# An antibody Fv against small ribosomal subunit protein bS6m

The target was small ribosomal subunit protein bS6m from Sordariomycetes: MLYEIIGIARPGNIAEIKELVLTAGQLVLRNGGVIRDISNWGVFLLPSPISKHQVRHRRGHYFVMRYDAGVQAHAIVRDNLAIDPRILRSTGVKLGNGKLDNLSKFGKIPWRSLE

The starting Fv, numbered sequentially along each chain, was: VH: QITLKESGPTLVKPTQTLTLTCTFSGFSLSTRPVLVSWIRQPPGKALEWLALIILWMDFENNPSLKSRLTVTKDTSKNQVVLTMTNMDPVDTATYYCARLSRDGYAEYWGQGTLVTVSS VL: DIQMTQSPSSLSTSVGDRVTITCRASQGIDDYIAWYQQKPGKAPKLLIYEASTLQSGVASRFSGSGSGTDFTFTISSLQPEDVATYFCQQYYKVPFTFGQGTKLEIK

Here is the predicted structure of the unmutated complex.
């Protein structure tokens, strides 16, 4: 089944974002999934500020992962992100008939343009 | 040059569903993340924010209108679509789409389209 | 929701005069306020964002100040082309809200 996760991490440390994405991707692969797309969308507003660990965030670092996985593998990835202290918010959805125009490559993310 | 243009019906009867399309030129919805809002202005009245699309997957609607609003995108047509159900004469307004900065203020506005709701 | 209370609702003054418009937020919004100009039959135009930052291509006679809850928009020397309605808007959190507007006219 085709899934999408939108992750919003605390901004300001690109290495944390790279680690989050790499770990989540490895969880997908370890559980028999296939990575379709990884997008580093950068730092954007949060619709409402989020407080986490006594810091109020007005912006978050958005990243998107799309992958094929079983229901249990998706749950593992979703739950791993949900408890990560570096994640401000994450949302996972099942994509309908799996229509993606392009496959993306895992691991090549233009992080420097977002510093 | 970046432009936005609203299109759709200008006259709608009460209880009908309004569908408005915002078409973007000068940038592609498929190649960069953008933030888009729908905003309306009743004649002679203040602007009212309707909806925000953040990066095409998360959107927020004005809570007073939440059950009536749906916003979707079509990246192949470079468009964002607003659907508003159960129209009423009080919904008569000029409807704008706007591209927001990454921080949330509206940098680019469409010209607006007046939608009149009457029998 | 964050209410934006704008004053005055209308203002009539002379070319060359200093114009001051205020907005008060019902809660703290840091500097997440923008000011727009709207001429009749036209879409709003962004003038000021981040309380005091002038948008590119906007004349230097426009300025903004404030933080927290109290904000001021100023035209240092009114020109004939500045006849319009001016709005403040908070973008601190959704729903984003606008002031009622100030209609500016020349005597």
């Amino acid at each position: 089944m085709l899934y999408e996760i939108i992750g919003i991490a605390r901004p300001g440390n690109i290495a944390e974002i790279k680690e989050l994405v790499l770990t989540a991707g490895q969880l997908v692969l370890r559980n028999g999934g296939v990575i379709r797309d990884i997008s580093n969308w950068g730092v954007f507003l949060l619709p409402s500020p989020i407080s986490k660990h006594q810091v109020r965030h007005r912006r978050g670092h958005y990243f998107v992962m799309r992958y094929d996985a079983g229901v249990q593998a998706h749950a593992i990835v979703r739950d791993n992100l949900a408890i990560d202290p570096r994640i401000l918010r994450s949302t996972g959805v099942k994509l309908g008939n799996g229509k993606l125009d392009n496959l993306s490559k895992f691991g090549k993310i233009p992080w420097r343009s977002l510093e | 040059q970046i432009t936005l243009k609203e299109s759709g019906p200008t006259l709608v009867k009460p209880t009908q569903t309004l569908t408005l399309t915002c078409t973007f030129s000068g940038f592609s919805l498929s190649t960069r993340p953008v933030l888009v809002s729908w905003i309306r202005q009743p004649p002679g009245k203040a602007l009212e924010w309707l909806a925000l699309i953040i990066l095409w997957m998360d959107f927020e609607n004005n809570p007073s209108l939440k059950s009536r609003l749906t916003v979707t995108k079509d990246t192949s047509k470079n468009q964002v679509v607003l659907t508003m159900t159960n129209m009423d004469p009080v919904d008569t307004a000029t409807y704008y789409c706007a591209r927001l900065s990454r921080d949330g203020y509206a940098e680019y506005w469409g010209q607006g389209t007046l939608v009149t709701v009457s029998s | 929701d964050i209410q934006m209370t704008q004053s005055p609702s209308s203002l009539s003054t002379s070319v060359g005069d200093r114009v001051t418009i205020t907005c008060r937020a019902s809660q703290g919004i840091d500097d997440y306020i923008a000011w727009y100009q709207q001429k009749p039959g036209k879409a709003p135009k962004l003038l000021i964002y981040e309380a005091s930052t002038l948008q590119s291509g906007v004349a230097s006679r426009f300025s903004g100040s404030g933080s927290g809850t109290d904000f001021t928009f100023t035209i240092s020397s009114l020109q004939p082309e500045d006849v319009a309605t001016y709005f403040c808007q908070q973008y601190y959190k959704v729903p984003f809200t606008f002031g009622q507007g100030t209609k500016l006219e020349i005597k």

Every structure and effect on binding described here is a prediction model's estimate, and none was measured.

## The contacts around target R58 and L45

The first mutant changed D to E at heavy position 103, where the aspartate formed a salt bridge with target R59 and a backbone hydrogen bond to target R58. The replacement was predicted to be tolerated but offered no advantage and was not kept. Glutamate preserved both interactions, and light D30 gained a salt bridge with target R56. Either length of acidic side chain apparently served.

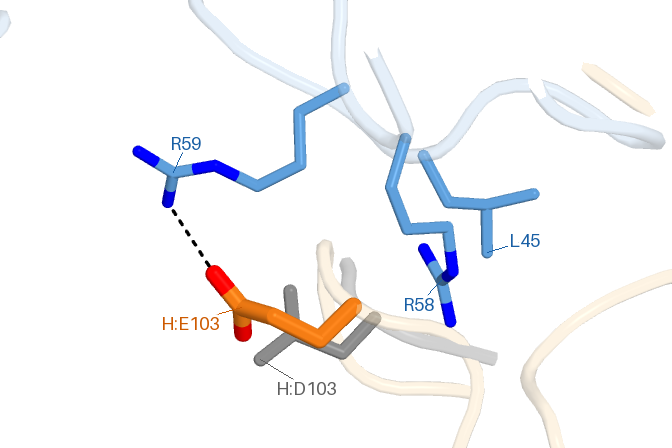
D to E at heavy position 103, with the old side chain in gray, the new one in orange, and target L45, R58 and R59 in blue. Each close-up shows one of several predicted models, with close polar atoms joined by dashes; the text follows the consensus of the predictions, so the two can differ.

Y to H at light position 92 replaced a tyrosine that lay against target P49 and hydrogen-bonded to target R56 and, through the backbone, R58. The calculation disfavored this mutant. It gave no reliable binding pose, so one can only infer that the smaller ring could not serve both P49 and R56.

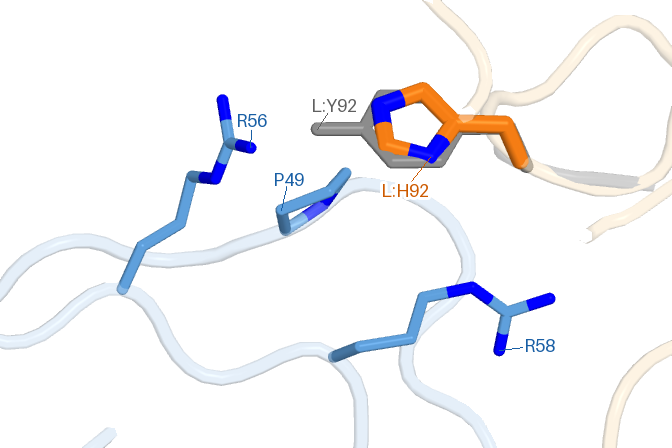
Y to H at light position 92, overlaid on the earlier design's pose beside target P49, R56 and R58.

At heavy position 52, L to F enlarged a residue that only grazed target L45. By the model, the mutant was less likely to bind than the start. Its placement on the target was uncertain; there may have been too little room for a rigid ring.

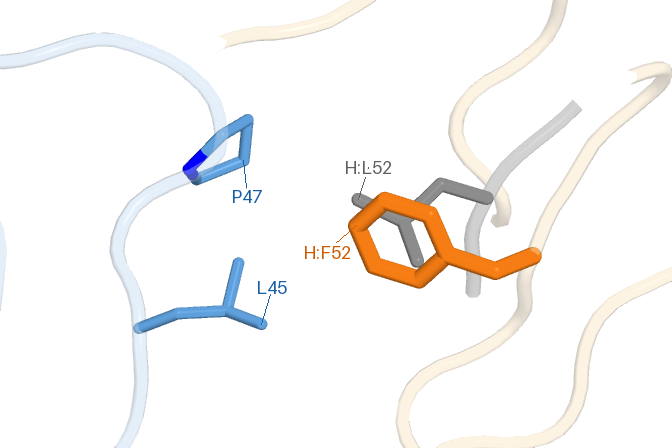
L to F at heavy position 52, near target L45 and P47.

Y to E at light position 32 exchanged a ring resting on target R58 for an acid. This was predicted to be damaging, and no dependable complex emerged. An aromatic face can stack against arginine's flat, charged end, and an opposite charge seemed a poor substitute.

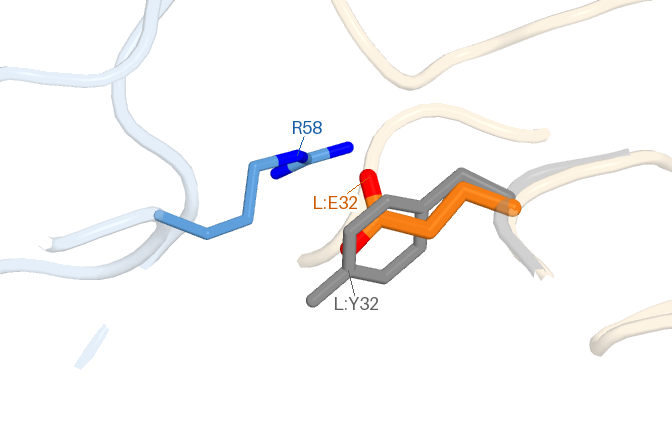
Y to E at light position 32, overlaid on the earlier design's pose beside target R58.

Y to M at light position 32 offered the same target arginine a flexible, nonpolar neighbor. It too was disfavored and left the pose unresolved. Hydrophobicity alone apparently could not replace the ring, and the start remained the best design so far.

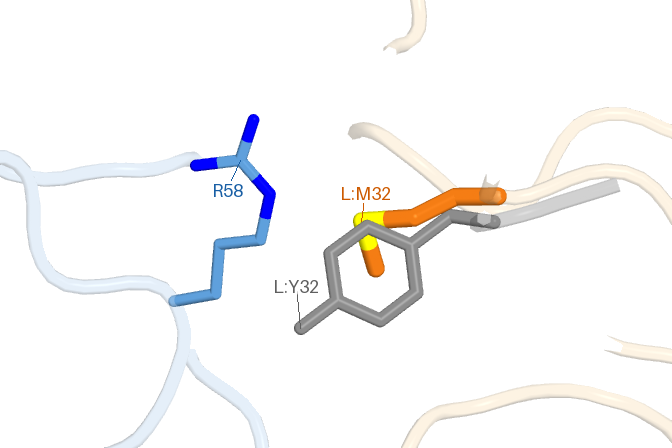
Y to M at light position 32, next to target R58.

## The hydrophobic surface around target W41 and P47

In CDR-H2, L to M at heavy position 55 altered a residue touching target W41, F44 and Y62. The calculation was indifferent, and leucine stayed. Methionine left those rings for target F106, while light D30 paired with target R56. The leucine's contacts therefore seemed dispensable.

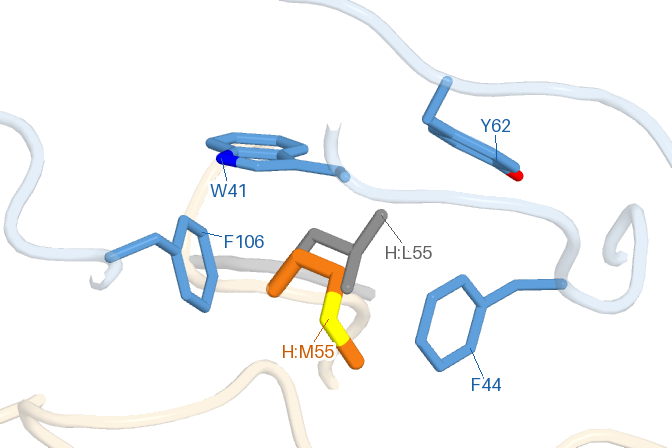
L to M at heavy position 55, among target W41, F44, Y62 and F106.

In CDR-H3, G to M at heavy position 104 added a side chain where glycine had only brushed target L45. The calculation favored this mutant, which became the best design so far. Methionine settled against target L45 and P47, probably covering nonpolar surface that glycine could not reach. The pose shifted: heavy L52 met target P47, heavy E60 formed a salt bridge with target R89, and heavy R102 hydrogen-bonded to the backbone of target W41. Some contacts lapsed, including that of heavy L35 with target L45.

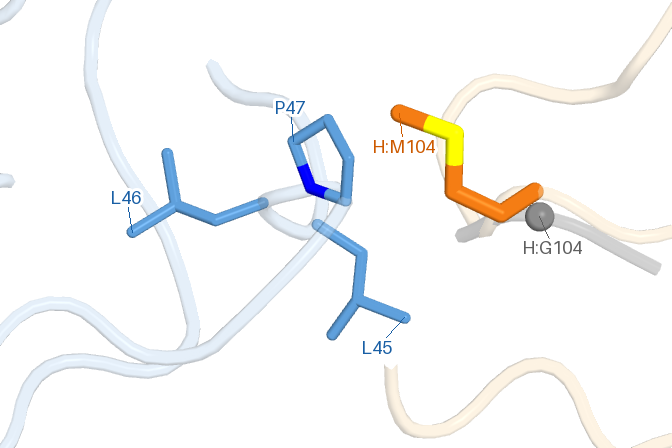
G to M at heavy position 104, beside target L45, L46 and P47.

On that background, L to G at heavy position 55 removed a side chain now lying against target I6, W41 and Y62. The replacement was predicted to be advantageous and was carried forward. Glycine itself made only glancing contacts, but the pose moved again. Heavy I54 reached target I6 as heavy M57 left it, and heavy W56 gained contact with target L95 and a backbone hydrogen bond to target E4. Less bulk or a freer backbone may have let these neighbors fit better.

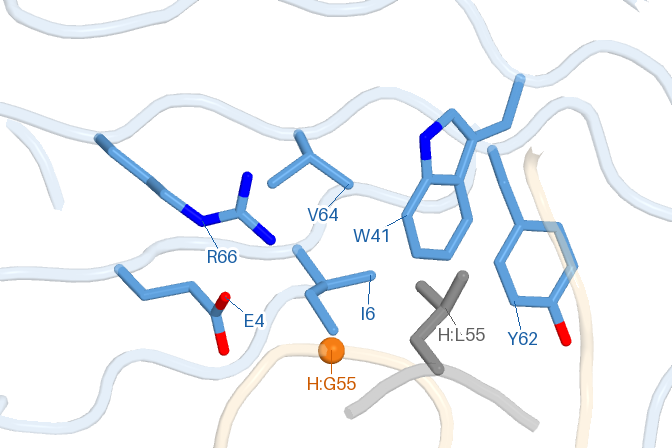
L to G at heavy position 55, with target E4, I6, W41, Y62 and R66.

The next mutant combined L to D at heavy position 35 with M to I at heavy position 104. The leucine had touched target F44, and the methionine target L45 and P47. By the model, this mutant was far less likely to bind, and it could not be placed with confidence. Burying a charge beside F44 could be costly, as could fitting a branched side chain into methionine's space, but the effects were not separable.

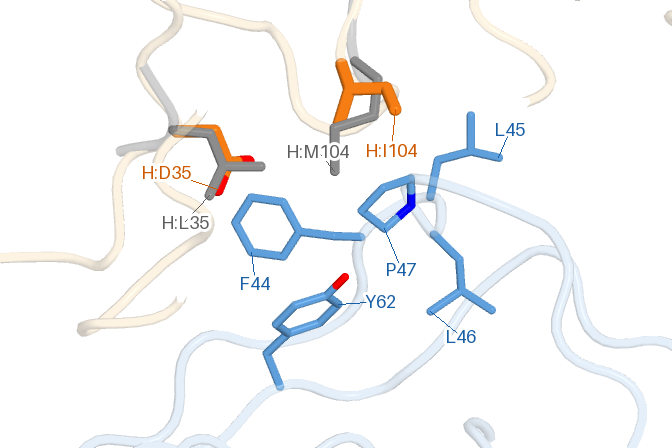
L to D at heavy position 35 and M to I at heavy position 104, overlaid on the earlier design's pose near target F44, L45 and P47.

E to G at heavy position 60 was paired with R to L at heavy position 102. The glutamate had formed a salt bridge with target R89; the arginine had lain on target F44 and hydrogen-bonded to the backbone of target W41, V43 and L114. The pair was predicted to be tolerated, without gain, and was not retained. Those polar contacts vanished, but leucine kept the F44 packing and a backbone-to-backbone hydrogen bond with target L45. These may have mattered more, or new contacts from heavy M57 to target E4, I5 and I6 may have compensated.

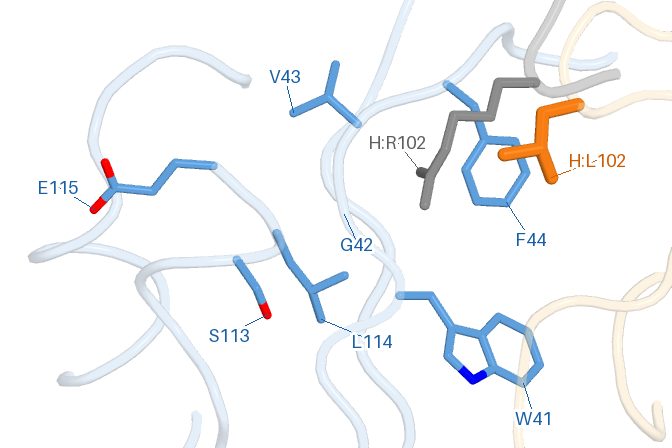
R to L at heavy position 102, with target W41, V43, F44 and L114.

I to K at heavy position 54 put a charge where isoleucine had nestled against target I6, W41 and Y62. The calculation strongly disfavored it. In a shifted pose, lysine lay close to target R89, and heavy W56 lost its hydrogen bond to target E4. Repulsion between like charges probably compounded the loss of nonpolar packing.

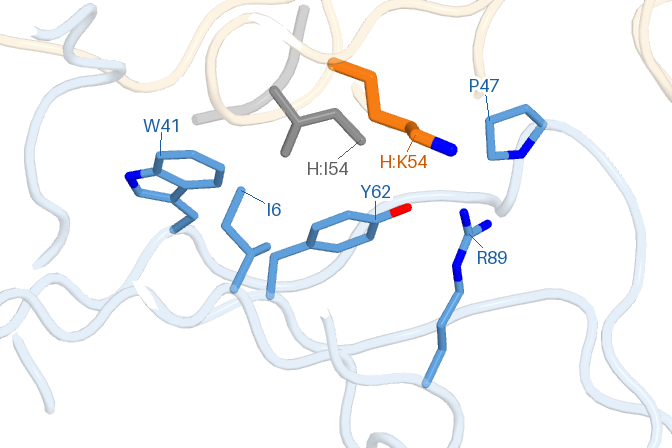
I to K at heavy position 54, among target I6, W41, Y62 and R89.

Another mutant joined L to Y at heavy position 52 with Y to Q at light position 32. The leucine had contacted target P47, and the light-chain tyrosine target L45 and R58. The combination was predicted to be severely damaging. Heavy Y52 still met P47, but light Q32 scarcely reached its former partners, and light Y92 lost target P49. Either replacement could have contributed, since both echoed single replacements already disfavored.

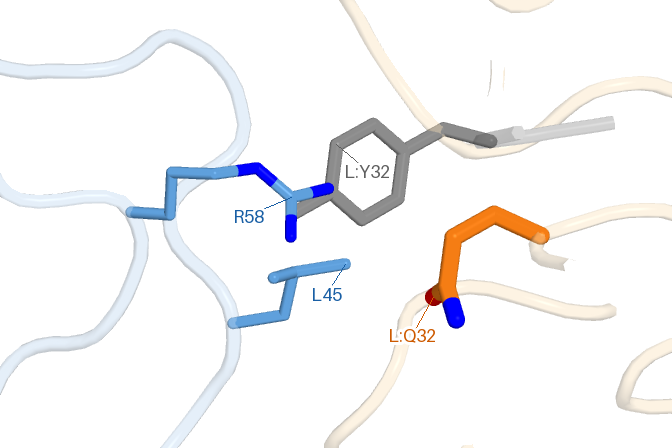
Y to Q at light position 32, beside target L45 and R58.

## CDR-H2 and the target's strands

W to Y at heavy position 56 came with D to L at heavy position 58. Tryptophan had touched target E4, R66, L95, L100 and L103, while aspartate had touched target I6 and hydrogen-bonded to target T91. The model judged this mutant more likely to bind, making it the best design so far. Tyrosine kept the backbone hydrogen bond to E4 and the packing against E4, R66 and L95, whereas leucine found no lasting partner. Between them, heavy M57 gained contacts with target E4, I6 and T91. A better-seated loop may explain the result, though neither replacement could be credited alone.

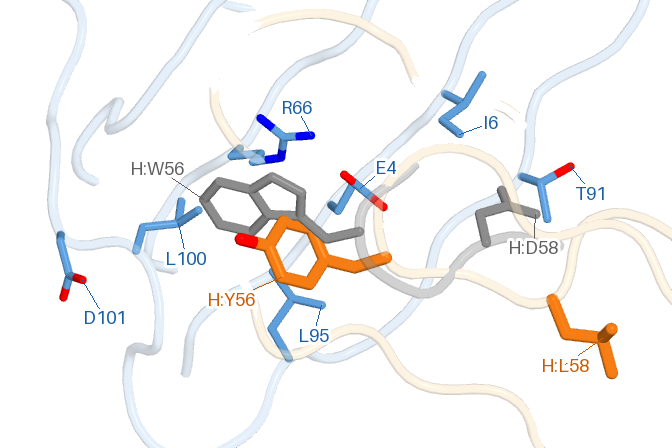
W to Y at heavy position 56 and D to L at heavy position 58, with target E4, I6, R66, T91 and L95.

P to E at heavy position 33 was combined with F to L at heavy position 59. Proline had rested on target W41, and phenylalanine had spanned target I6, I8, P47 and R89. The pair was disfavored by the calculation. Glutamate still touched W41, but leucine retained only the contacts with R89. Losing the broad ring was a plausible cause, although the new charge could also have contributed.

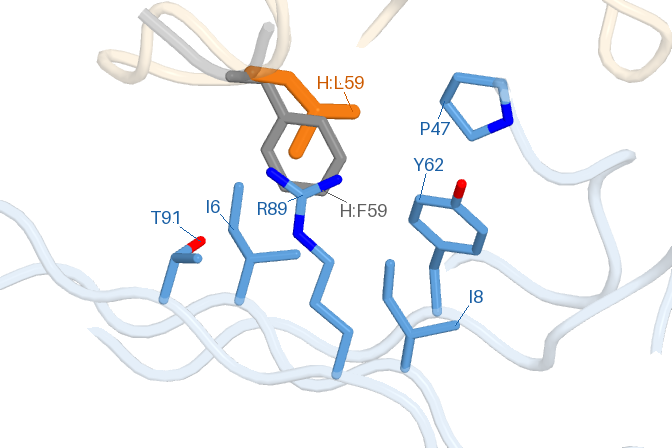
F to L at heavy position 59, among target I6, I8, P47 and R89.

P to V at heavy position 33 accompanied E to I at heavy position 60, replacing the proline on target W41 and the glutamate that met target P47 and R89. This mutant was much less likely to bind, by the model. Valine touched target W41 and F44 and isoleucine kept P47, but the salt bridge disappeared, the pose shifted, and heavy I54 lost target I6. Because an earlier mutant had tolerated losing that bridge, the cause may instead have been the missing proline's rigidity or isoleucine's shape.

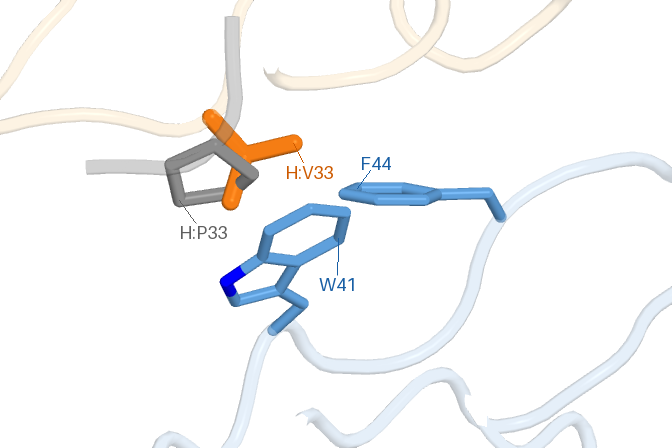
P to V at heavy position 33, beside target W41 and F44.

I to S at heavy position 54 shortened the side chain lying against target I6 and W41. The replacement was predicted to be highly damaging. Serine hardly reached either residue, and heavy F59 lost its backbone hydrogen bond to target R89. Together with the lysine mutant, this suggested a need for nonpolar bulk here.

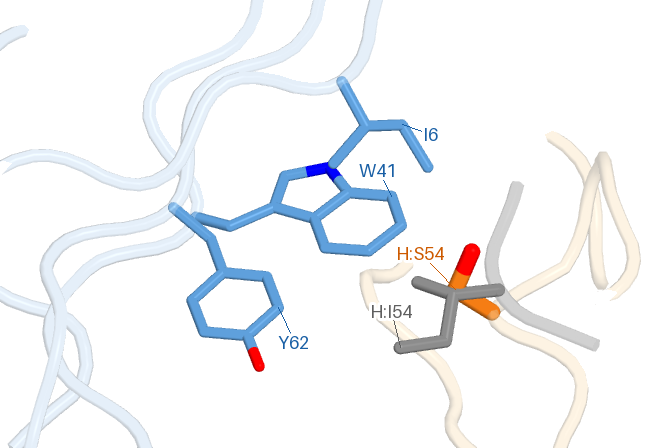
I to S at heavy position 54, near target I6, W41 and Y62.

Y to R at heavy position 56 was made together with K to Y at light position 93. The old tyrosine had touched target E4, R66 and L95, and the lysine target S48. The calculation disfavored the mutant. Arginine formed a salt bridge with E4 but also sat near the positive R66, while light Y93 touched target S48 and P49. Heavy I54 and F59 both lost target I6. Repulsion and disturbed packing may have outweighed the new contacts, though neither replacement was tested alone.

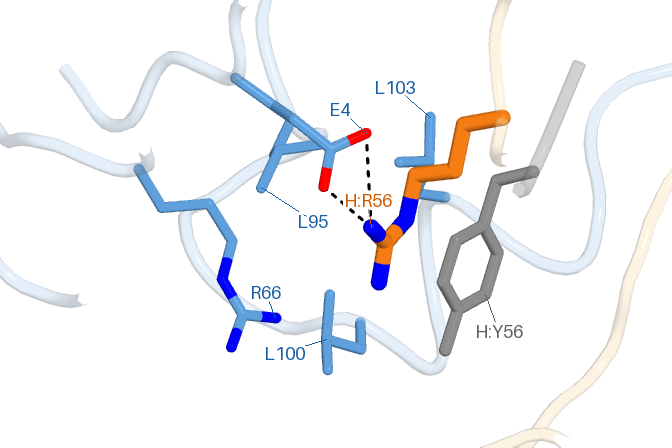
Y to R at heavy position 56, with the old binder overlaid on the new pose near target E4, R66 and L95.

## The interface as a whole

The best design overall carried G to M at position 104, L to G at position 55, W to Y at position 56 and D to L at position 58, all in the heavy chain. By the model, it was far more likely to bind than the start, and its interface was predicted with confidence.

Its sequence was: VH: QITLKESGPTLVKPTQTLTLTCTFSGFSLSTRPVLVSWIRQPPGKALEWLALIIGYMLFENNPSLKSRLTVTKDTSKNQVVLTMTNMDPVDTATYYCARLSRDMYAEYWGQGTLVTVSS VL: DIQMTQSPSSLSTSVGDRVTITCRASQGIDDYIAWYQQKPGKAPKLLIYEASTLQSGVASRFSGSGSGTDFTFTISSLQPEDVATYFCQQYYKVPFTFGQGTKLEIK

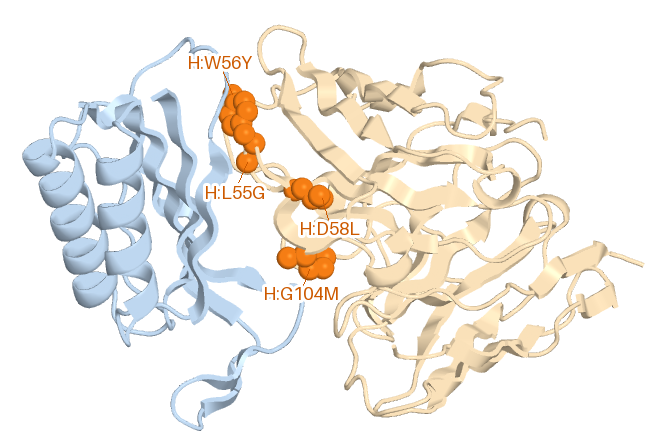
The whole final complex, with the target in pale blue, the binder in pale orange, and side chains differing from the start as orange spheres.

The predictions favored a nonpolar center: isoleucine at heavy position 54 against target I6 and W41, and methionine at heavy position 104 over target F44, L45 and P47. Heavy P33, L35 and F59 also belonged to this surface, although they were only replaced in pairs. CDR-H2 fared best with glycine at heavy position 55 and the combination of Y56 and L58, with M57 lying on the target's strands. In the light chain, the model preferred tyrosines at positions 32 and 92 around target R58.

Some polar contacts appeared more negotiable. Either acid at heavy position 103 suited target R59, and the charges of heavy E60 and R102 could be given up together. The predictions argued against a charged or small polar residue at heavy position 54, an aromatic ring at heavy position 52, and loss of the tyrosines at light positions 32 and 92. More tentatively, they argued against positive charge near target R66 or R89.